An arginine juts from a helix of the target, a DUF3850 domain-containing protein from Vibrionaceae, close to the CDR2 loop of our starting nanobody. Every structure and outcome here is computed: a model's judgement of the interface, rather than an experiment, decides how each design fares.

Target sequence: MNNFTLHEVKIQSVHFTEILAGRKTHEVRLNDRNYQVGDCLNLKEIDDNGDYTGQEMNSQITHVLEGGQYGLAEGWCVLSLANTTPMQGIRLIGYLRDRLQENCDCTEAAYPLIEKAGCTTDDAKRTVEAGRCWVDEANHFLKKIGEGVA

Starting nanobody: QVQLQQSGGGLVQAGGSLRLSCAASGRTLSTYLVGWFRQAPGKEREFVGGINFFRNYFTYADSVRGRFTISRDDAKATVYLQMNSLKPEDTAVYYCATALREGPVPDAENYEIWGQGTQVTVSS

Here is the predicted structure of the unmutated complex.
Amino acid sequence: MNNFTLHEVKIQSVHFTEILAGRKTHEVRLNDRNYQVGDCLNLKEIDDNGDYTGQEMNSQITHVLEGGQYGLAEGWCVLSLANTTPMQGIRLIGYLRDRLQENCDCTEAAYPLIEKAGCTTDDAKRTVEAGRCWVDEANHFLKKIGEGVA
Amino acid sequence: QVQLQQSGGGLVQAGGSLRLSCAASGRTLSTYLVGWFRQAPGKEREFVGGINFFRNYFTYADSVRGRFTISRDDAKATVYLQMNSLKPEDTAVYYCATALREGPVPDAENYEIWGQGTQVTVSS
């Protein structure tokens, strides 16, 4: 992110929770900050008494709808915010890939013990081969996502 | 098992800044929580700040809010604690920790893997 402004703003707990859940993807605000696409909101959660809870999050502005239209008063705006749900999914894929890789490594390390016990490793090897293919698919997907992010 | 390597501590004058690093060994930092904790001599360990990676939000203790900032570099599997406007009462051993399960960010019992600790000393 180059030449973008970070805007610190307060947000009530009920709205903070909805943004975290991915159900609320916008903010309606008086545009006294000259919000621009690409800028970041630092949303600081406050409780019903107006006291900070200590929780905060960052979200990038993806669109600004200016007031004076659609019943939105002049000087107000609607800020569209980047949806956090896709990033949660991307993080989950990385977590699962790492656990699958660990399982494959552990199973492979056990081949000598299986053979010493007089058993075949054929099923274990098929399972590891399938697991490593899925690790490769996950790596390919995550690389494509990283290349698409600026 | 993931190990956490900490760096960046030292001696600084009051009002100064330090940046602590917490790096995961051997792979990406694939975790639910990362927390920073500190312990001064003779005191209980206390929460400083943390991040829920899965839900992507931060939590700071009141004593450091506005002065300390947590950031992440996923490519380096590293989490940073930027400490500004340091005070003598910030003197402590600082620990980073990770949790593989979701839970309250400030609760130390949720964290399974702990860094070795980094001494931060703030002189008056």

Numbering runs sequentially along each chain, not by an antibody scheme. The arginine is target R91, and it shares a helical face with Q88, L92, Y95, D98 and R99. Nearby lie target F16 and L20 and a stretch from Y52 to N58 that runs from loop into strand. Binder F58 and Y60 pair backbone to backbone with target E56 and G54, while CDR1 approaches the helix around Y95. Each round makes replacements in the incumbent, the best binder so far.

## Round 1: positions 31, 53 and 100

All told, the T31->I, F53->L, L100->R variant is predicted to bind more weakly than the starting design. In that design, binder T31 has no stable contact, F53 hydrogen-bonds through its backbone to target R91, and L100 grazes target Y95. The variant cannot be placed reliably, so the contacts do not reveal which replacement costs it.

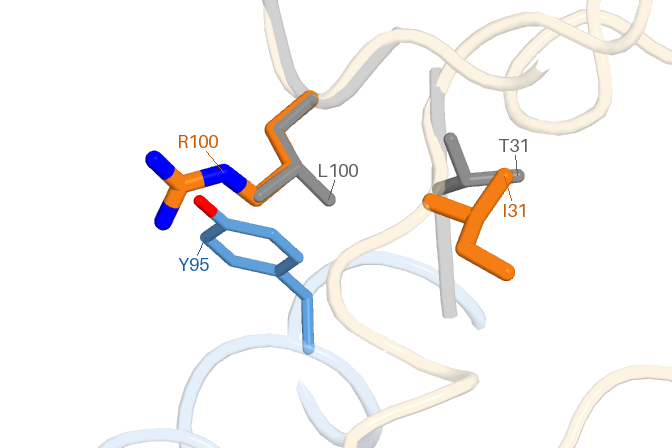
L100->R and T31->I near target Y95, with the variant overlaid on the earlier pose, old side chains gray, new ones orange and target residues blue. Each close-up shows one of several predicted models, with close polar atoms joined by dashes; some don't hold up in repeat predictions, and the text doesn't count them.

## Round 2: positions 55, 57 and 106

Upon R55->K, Y57->L and P106->K, the modelled complex forms more readily, and this becomes the incumbent. Binder K55 rests against target L20, which the arginine only brushed. L57 keeps the tyrosine's contacts with target L20 and Q55 and adds F16, perhaps because a compact, nonpolar side chain fits that patch better. Position 106 has no lasting contact either way. Binder F54 also gains a backbone hydrogen bond to target R91 and contact with Y95. No single replacement can claim the improvement.

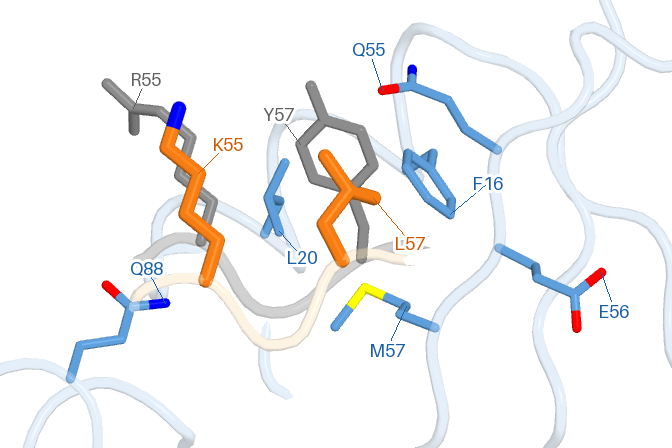
Y57->L and R55->K among target F16, L20, Q55 and Q88.

## Round 3: positions 28, 55 and 57

Seemingly, the predicted affinity of the T28->H, K55->F, L57->Y variant is far lower than the incumbent's. Binder T28 was only skimming target R97 and D98, whereas K55 and L57 both leaned on target L20. No dependable pose emerges. Two aromatic rings may crowd that patch, although the starting design did accommodate Y57.

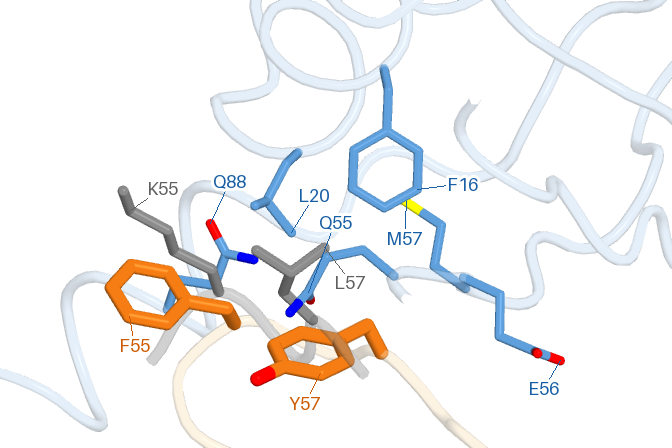
L57->Y and K55->F beside target F16, L20, Q55 and Q88.

## Round 4: positions 54 and 58

The binder bearing F54->R and F58->Y is predicted to underperform the incumbent by a wide margin. Binder F54 lay against target R91, L92 and Y95, and F58 paired with the backbone of target E56. The new pose is uncertain. An arginine at 54 would bring positive charge into a largely nonpolar site beside R91, a plausible but unisolated cause.

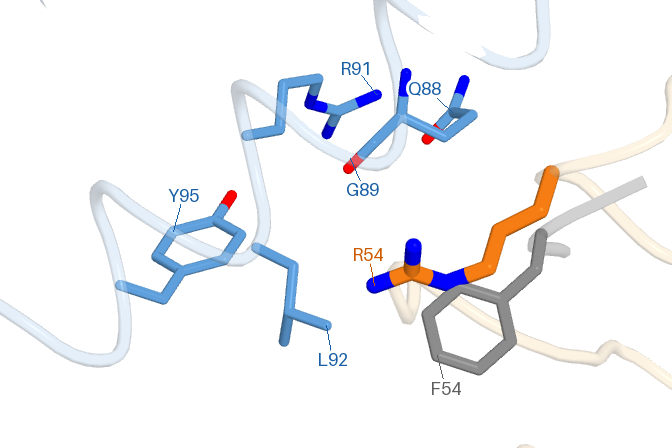
F54->R with target Q88, R91, L92 and Y95.

## Round 5: position 54

All told, the F54->I variant is expected to bind more strongly, and it takes over as incumbent. Isoleucine keeps the backbone hydrogen bond to target R91 and the packing against R91, L92 and Y95. Elsewhere, binder S30 gains a hydrogen bond to target R99, and K55 settles against target Q88. The smaller, branched side chain may let neighbouring residues seat more closely on the helix.

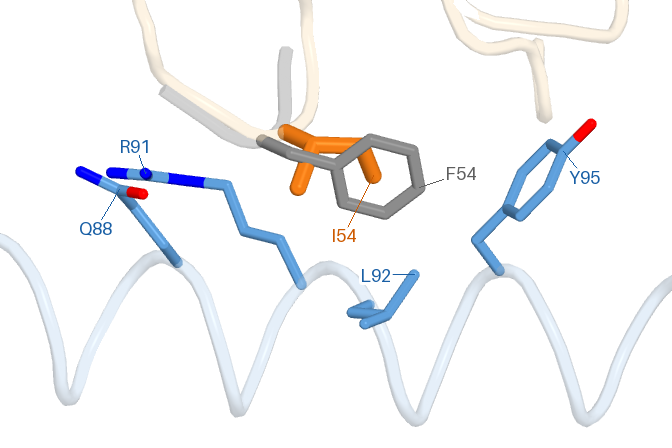
F54->I facing target Q88, R91, L92 and Y95.

## Round 6: positions 54 and 100

Upon I54->F and L100->T, the complex is computed to form much less readily. The phenylalanine meets target R91 and L92 but loses Y95 and the backbone bond to R91. Binder S30 loses its hold on target D98 and R99, although L57 picks up target L20. T100 retains the leucine's backbone bond to target Y95. The drop fits a preference for isoleucine at 54, but F54 reached Y95 in round 2, so the threonine may contribute.

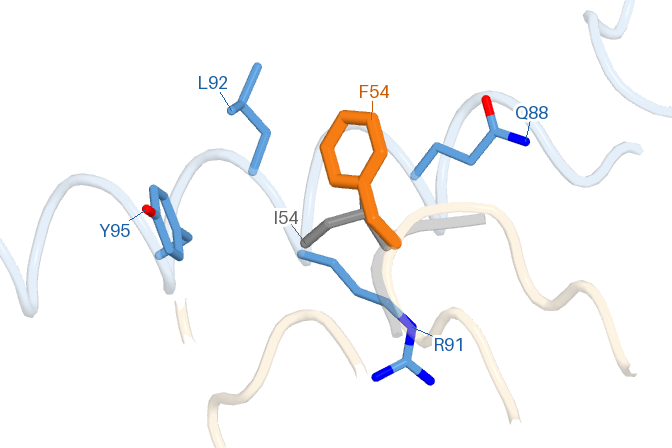
I54->F next to target Q88, R91, L92 and Y95.

## Round 7: position 32

The modelled affinity of the Y32->R variant appears lower than the incumbent's. Binder Y32 sits against target Y95, while the arginine makes only glancing contact with Y95 and L92. A flexible, charged chain is probably a poor substitute for a flat ring on this surface.

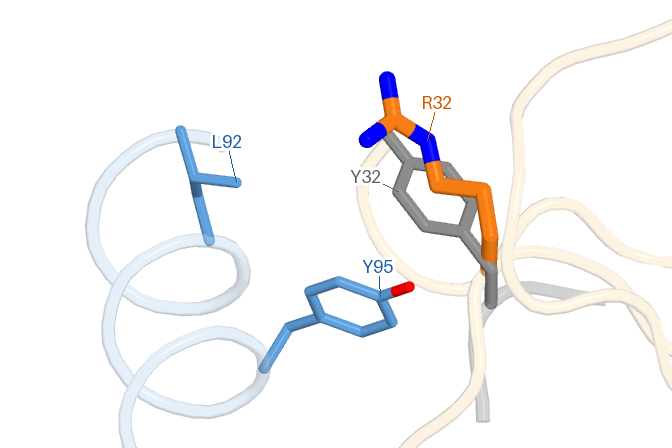
Y32->R near target L92 and Y95.

## Round 8: positions 54 and 100

The binder bearing I54->E and L100->F falls far short of the incumbent in the prediction. Binder I54 covered target R91, L92 and Y95, and the backbone of L100 bonded to Y95; the variant finds no trustworthy placement. Glutamate might seem a partner for R91, but burying its charge against L92 and Y95 could be costly. The added bulk at 100 is another suspect.

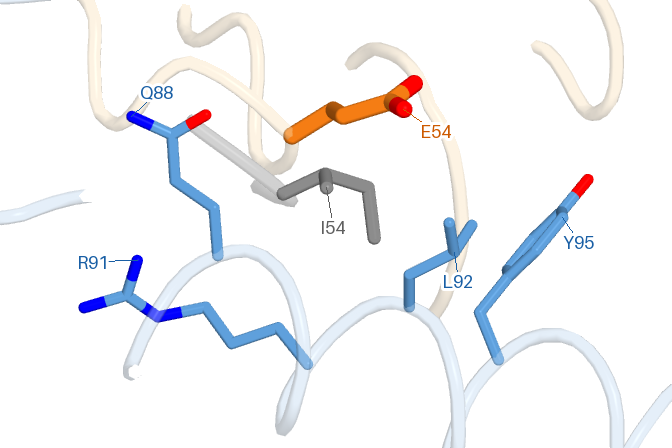
I54->E by target Q88, R91, L92 and Y95, with the variant overlaid on the earlier pose.

## Round 9: positions 32, 56 and 57

All told, the Y32->K, N56->Q, L57->M variant is predicted to bind much more weakly. It gives up the ring against target Y95, lengthens a side chain that brushed target M57 and R91, and changes the leucine resting on target F16 and Q55. Its pose is unresolved. Losing Y32 echoes round 7, but the other replacements may matter too.

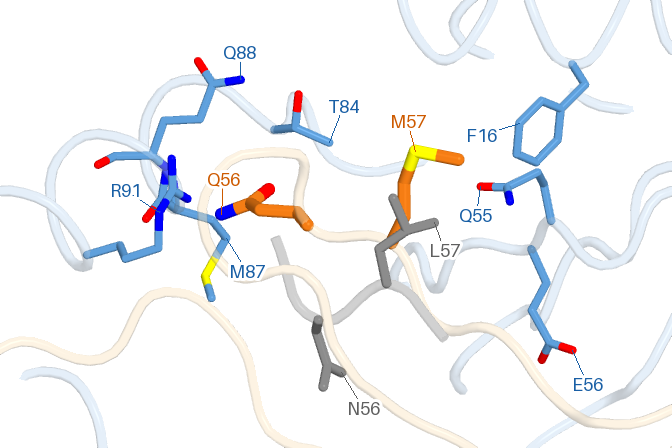
N56->Q and L57->M amid target F16, Q55, E56, Q88 and R91.

## Round 10: position 31

Upon T31->I alone, the modelled complex forms far less readily. Binder T31 makes just a light contact with target Y95, yet the variant has no convincing pose. The contacts do not explain so large a loss; threonine may help shape CDR1. This replacement could also have contributed in round 1.

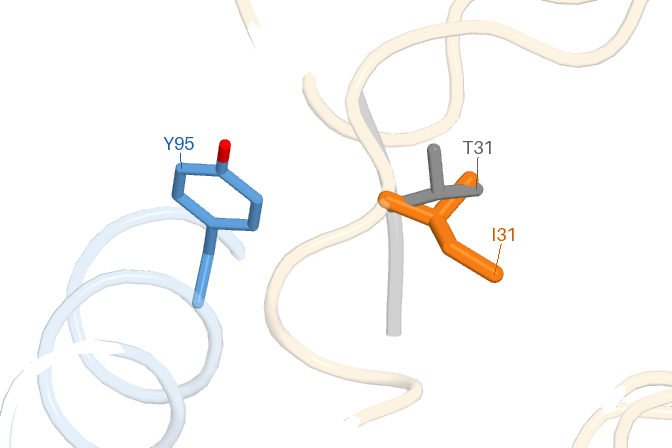
T31->I near target Y95, with the variant overlaid on the earlier pose.

## Round 11: positions 30 and 58

For the S30->V, F58->L variant, computed affinity is well below the incumbent's. Binder S30 hydrogen-bonds to target D98 and R99; valine, lacking a hydroxyl, merely leans on Y95 and R99. L58 preserves the backbone pairing with target E56 and adds packing there, while target L20 trades binder K55 for L57. The lost hydrogen bonds are the likelier cause, though this is not tested separately.

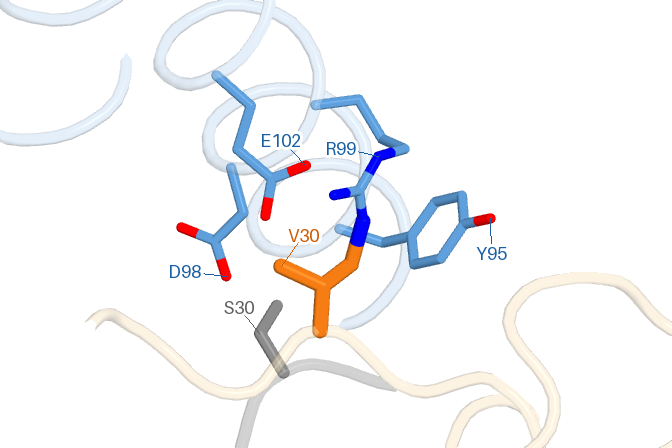
S30->V with target Y95, D98, R99 and E102.

## Round 12: positions 54 and 59

The binder bearing I54->K and T59->S is expected to underperform the incumbent badly. Binder T59 only grazed target G54 and Q55, whereas I54 was well seated on the helix. The model cannot settle on a pose. As with arginine and glutamate, a charge at 54 accompanies a large loss, though always alongside another replacement.

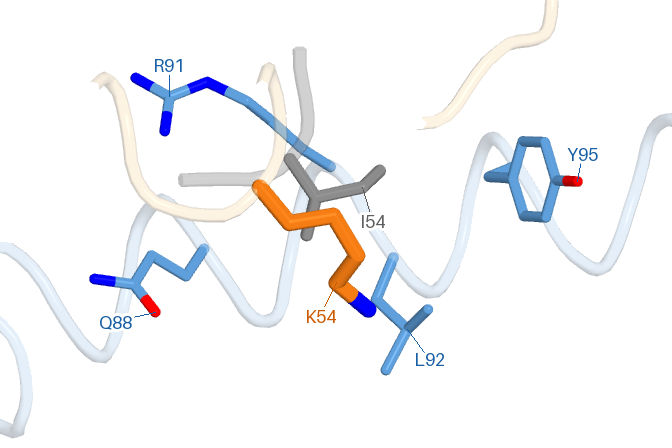
I54->K by target Q88, R91, L92 and Y95, with the variant overlaid on the earlier pose.

## Round 13: position 53

All told, the F53->I variant is predicted to bind about as well as the incumbent, which stays. Either side chain has only marginal contact with target R91, and binder K55 slips off target L20 without evident cost. An aromatic ring seems unnecessary at 53.

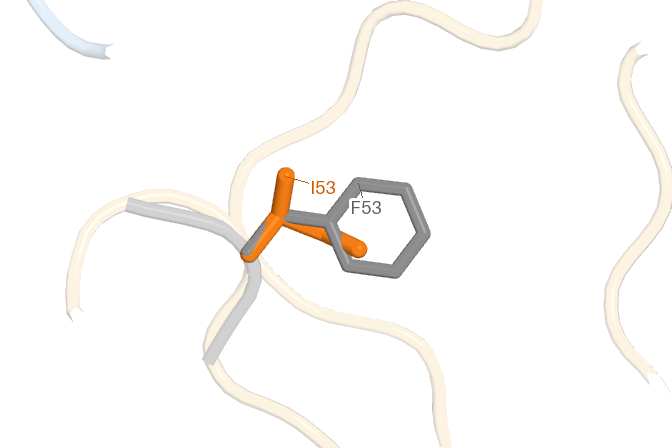
F53->I, with no target residue close enough to be drawn.

## Round 14: positions 56 and 59

Upon N56->E and T59->N, the complex is predicted to form more readily, giving a new incumbent. Where binder N56 brushed target M57 and R91, the glutamate lies along R91 and forms a salt bridge with it. N59 turns a faint contact with target G54 and Q55 into real packing. Opposite charges suit this spot, but both replacements improve their contacts and the benefit cannot be divided between them.

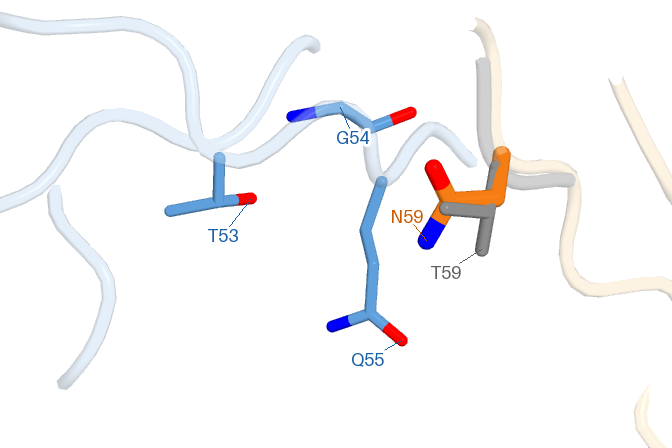
T59->N alongside target T53, G54 and Q55.

## Round 15: position 27

Seemingly, the R27->A variant's predicted affinity is about the same as the incumbent's, so it is not kept. Neither side chain has a persistent target contact, which probably explains why removing a long, charged one matters so little.

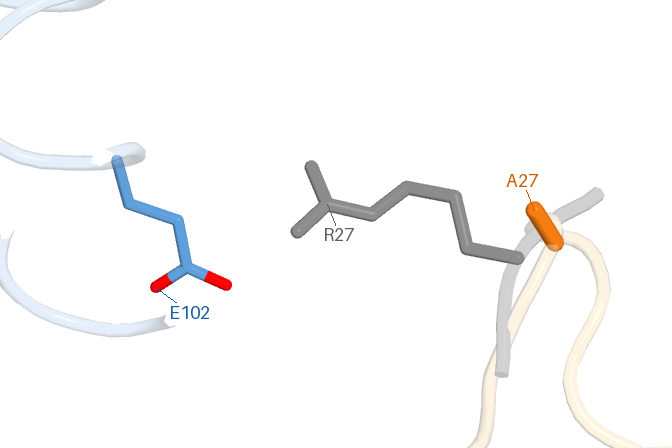
R27->A near target E102.

## Round 16: position 53

The binder bearing F53->Q underperforms the incumbent in the model. Glutamine, like phenylalanine, scarcely reaches target R91. Binder R27 gains a salt bridge to target D105, but S30 loses a hydrogen bond to target R99. Since isoleucine was tolerated, a hydrophobic residue at 53 may support the binder's own loops.

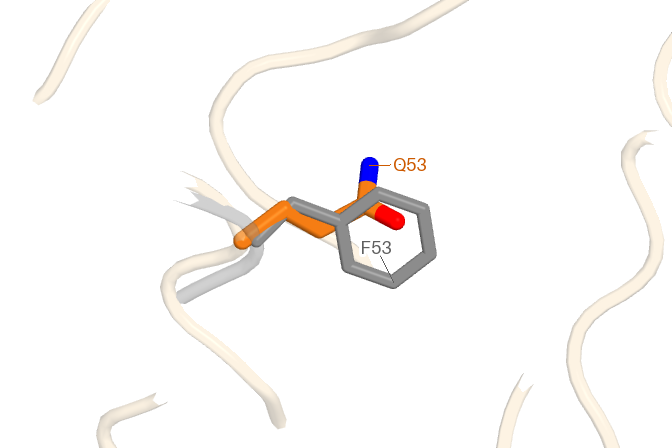
F53->Q, with no target residue near enough to be drawn.

## What this target wants

The best design comes from round 14 and carries F54->I, R55->K, N56->E, Y57->L, T59->N and P106->K. It is predicted to bind far better than the start, with a confidently modelled interface.

Final nanobody: QVQLQQSGGGLVQAGGSLRLSCAASGRTLSTYLVGWFRQAPGKEREFVGGINFIKELFNYADSVRGRFTISRDDAKATVYLQMNSLKPEDTAVYYCATALREGPVKDAENYEIWGQGTQVTVSS

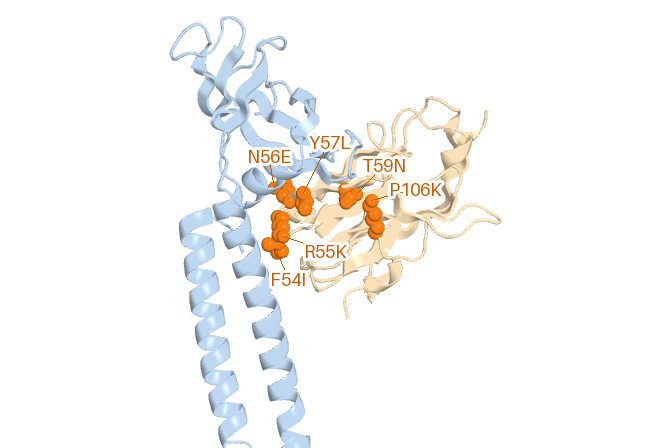
The whole final complex, with the target pale blue, the binder pale orange and side chains that differ from the start as orange spheres.

The predictions favor a binder whose CDR2 bridges the target's helix and strand. Position 54 does best with a branched hydrophobic side chain against target R91, L92 and Y95. The favored design also has an acid at 56 pairing with R91, lysine at 55 against target Q88, leucine at 57 against target F16 and Q55, and asparagine at 59 beside target G54 and Q55, although these arrived in combinations. Binder 58 and 60 hold the backbone pairing with target E56 and G54.

Further along the helix, the models favor a small hydroxyl side chain at binder 30 for target D98 and R99, and an aromatic ring at 32 for Y95, which also bonds to the backbone of binder L100. Position 53 does better hydrophobic, while 27 tolerates alanine. The predictions argue against isoleucine at 31, arginine at 32 and glutamine at 53 and, less directly, against charge at 54, valine at 30 or aromatic rings at both 55 and 57.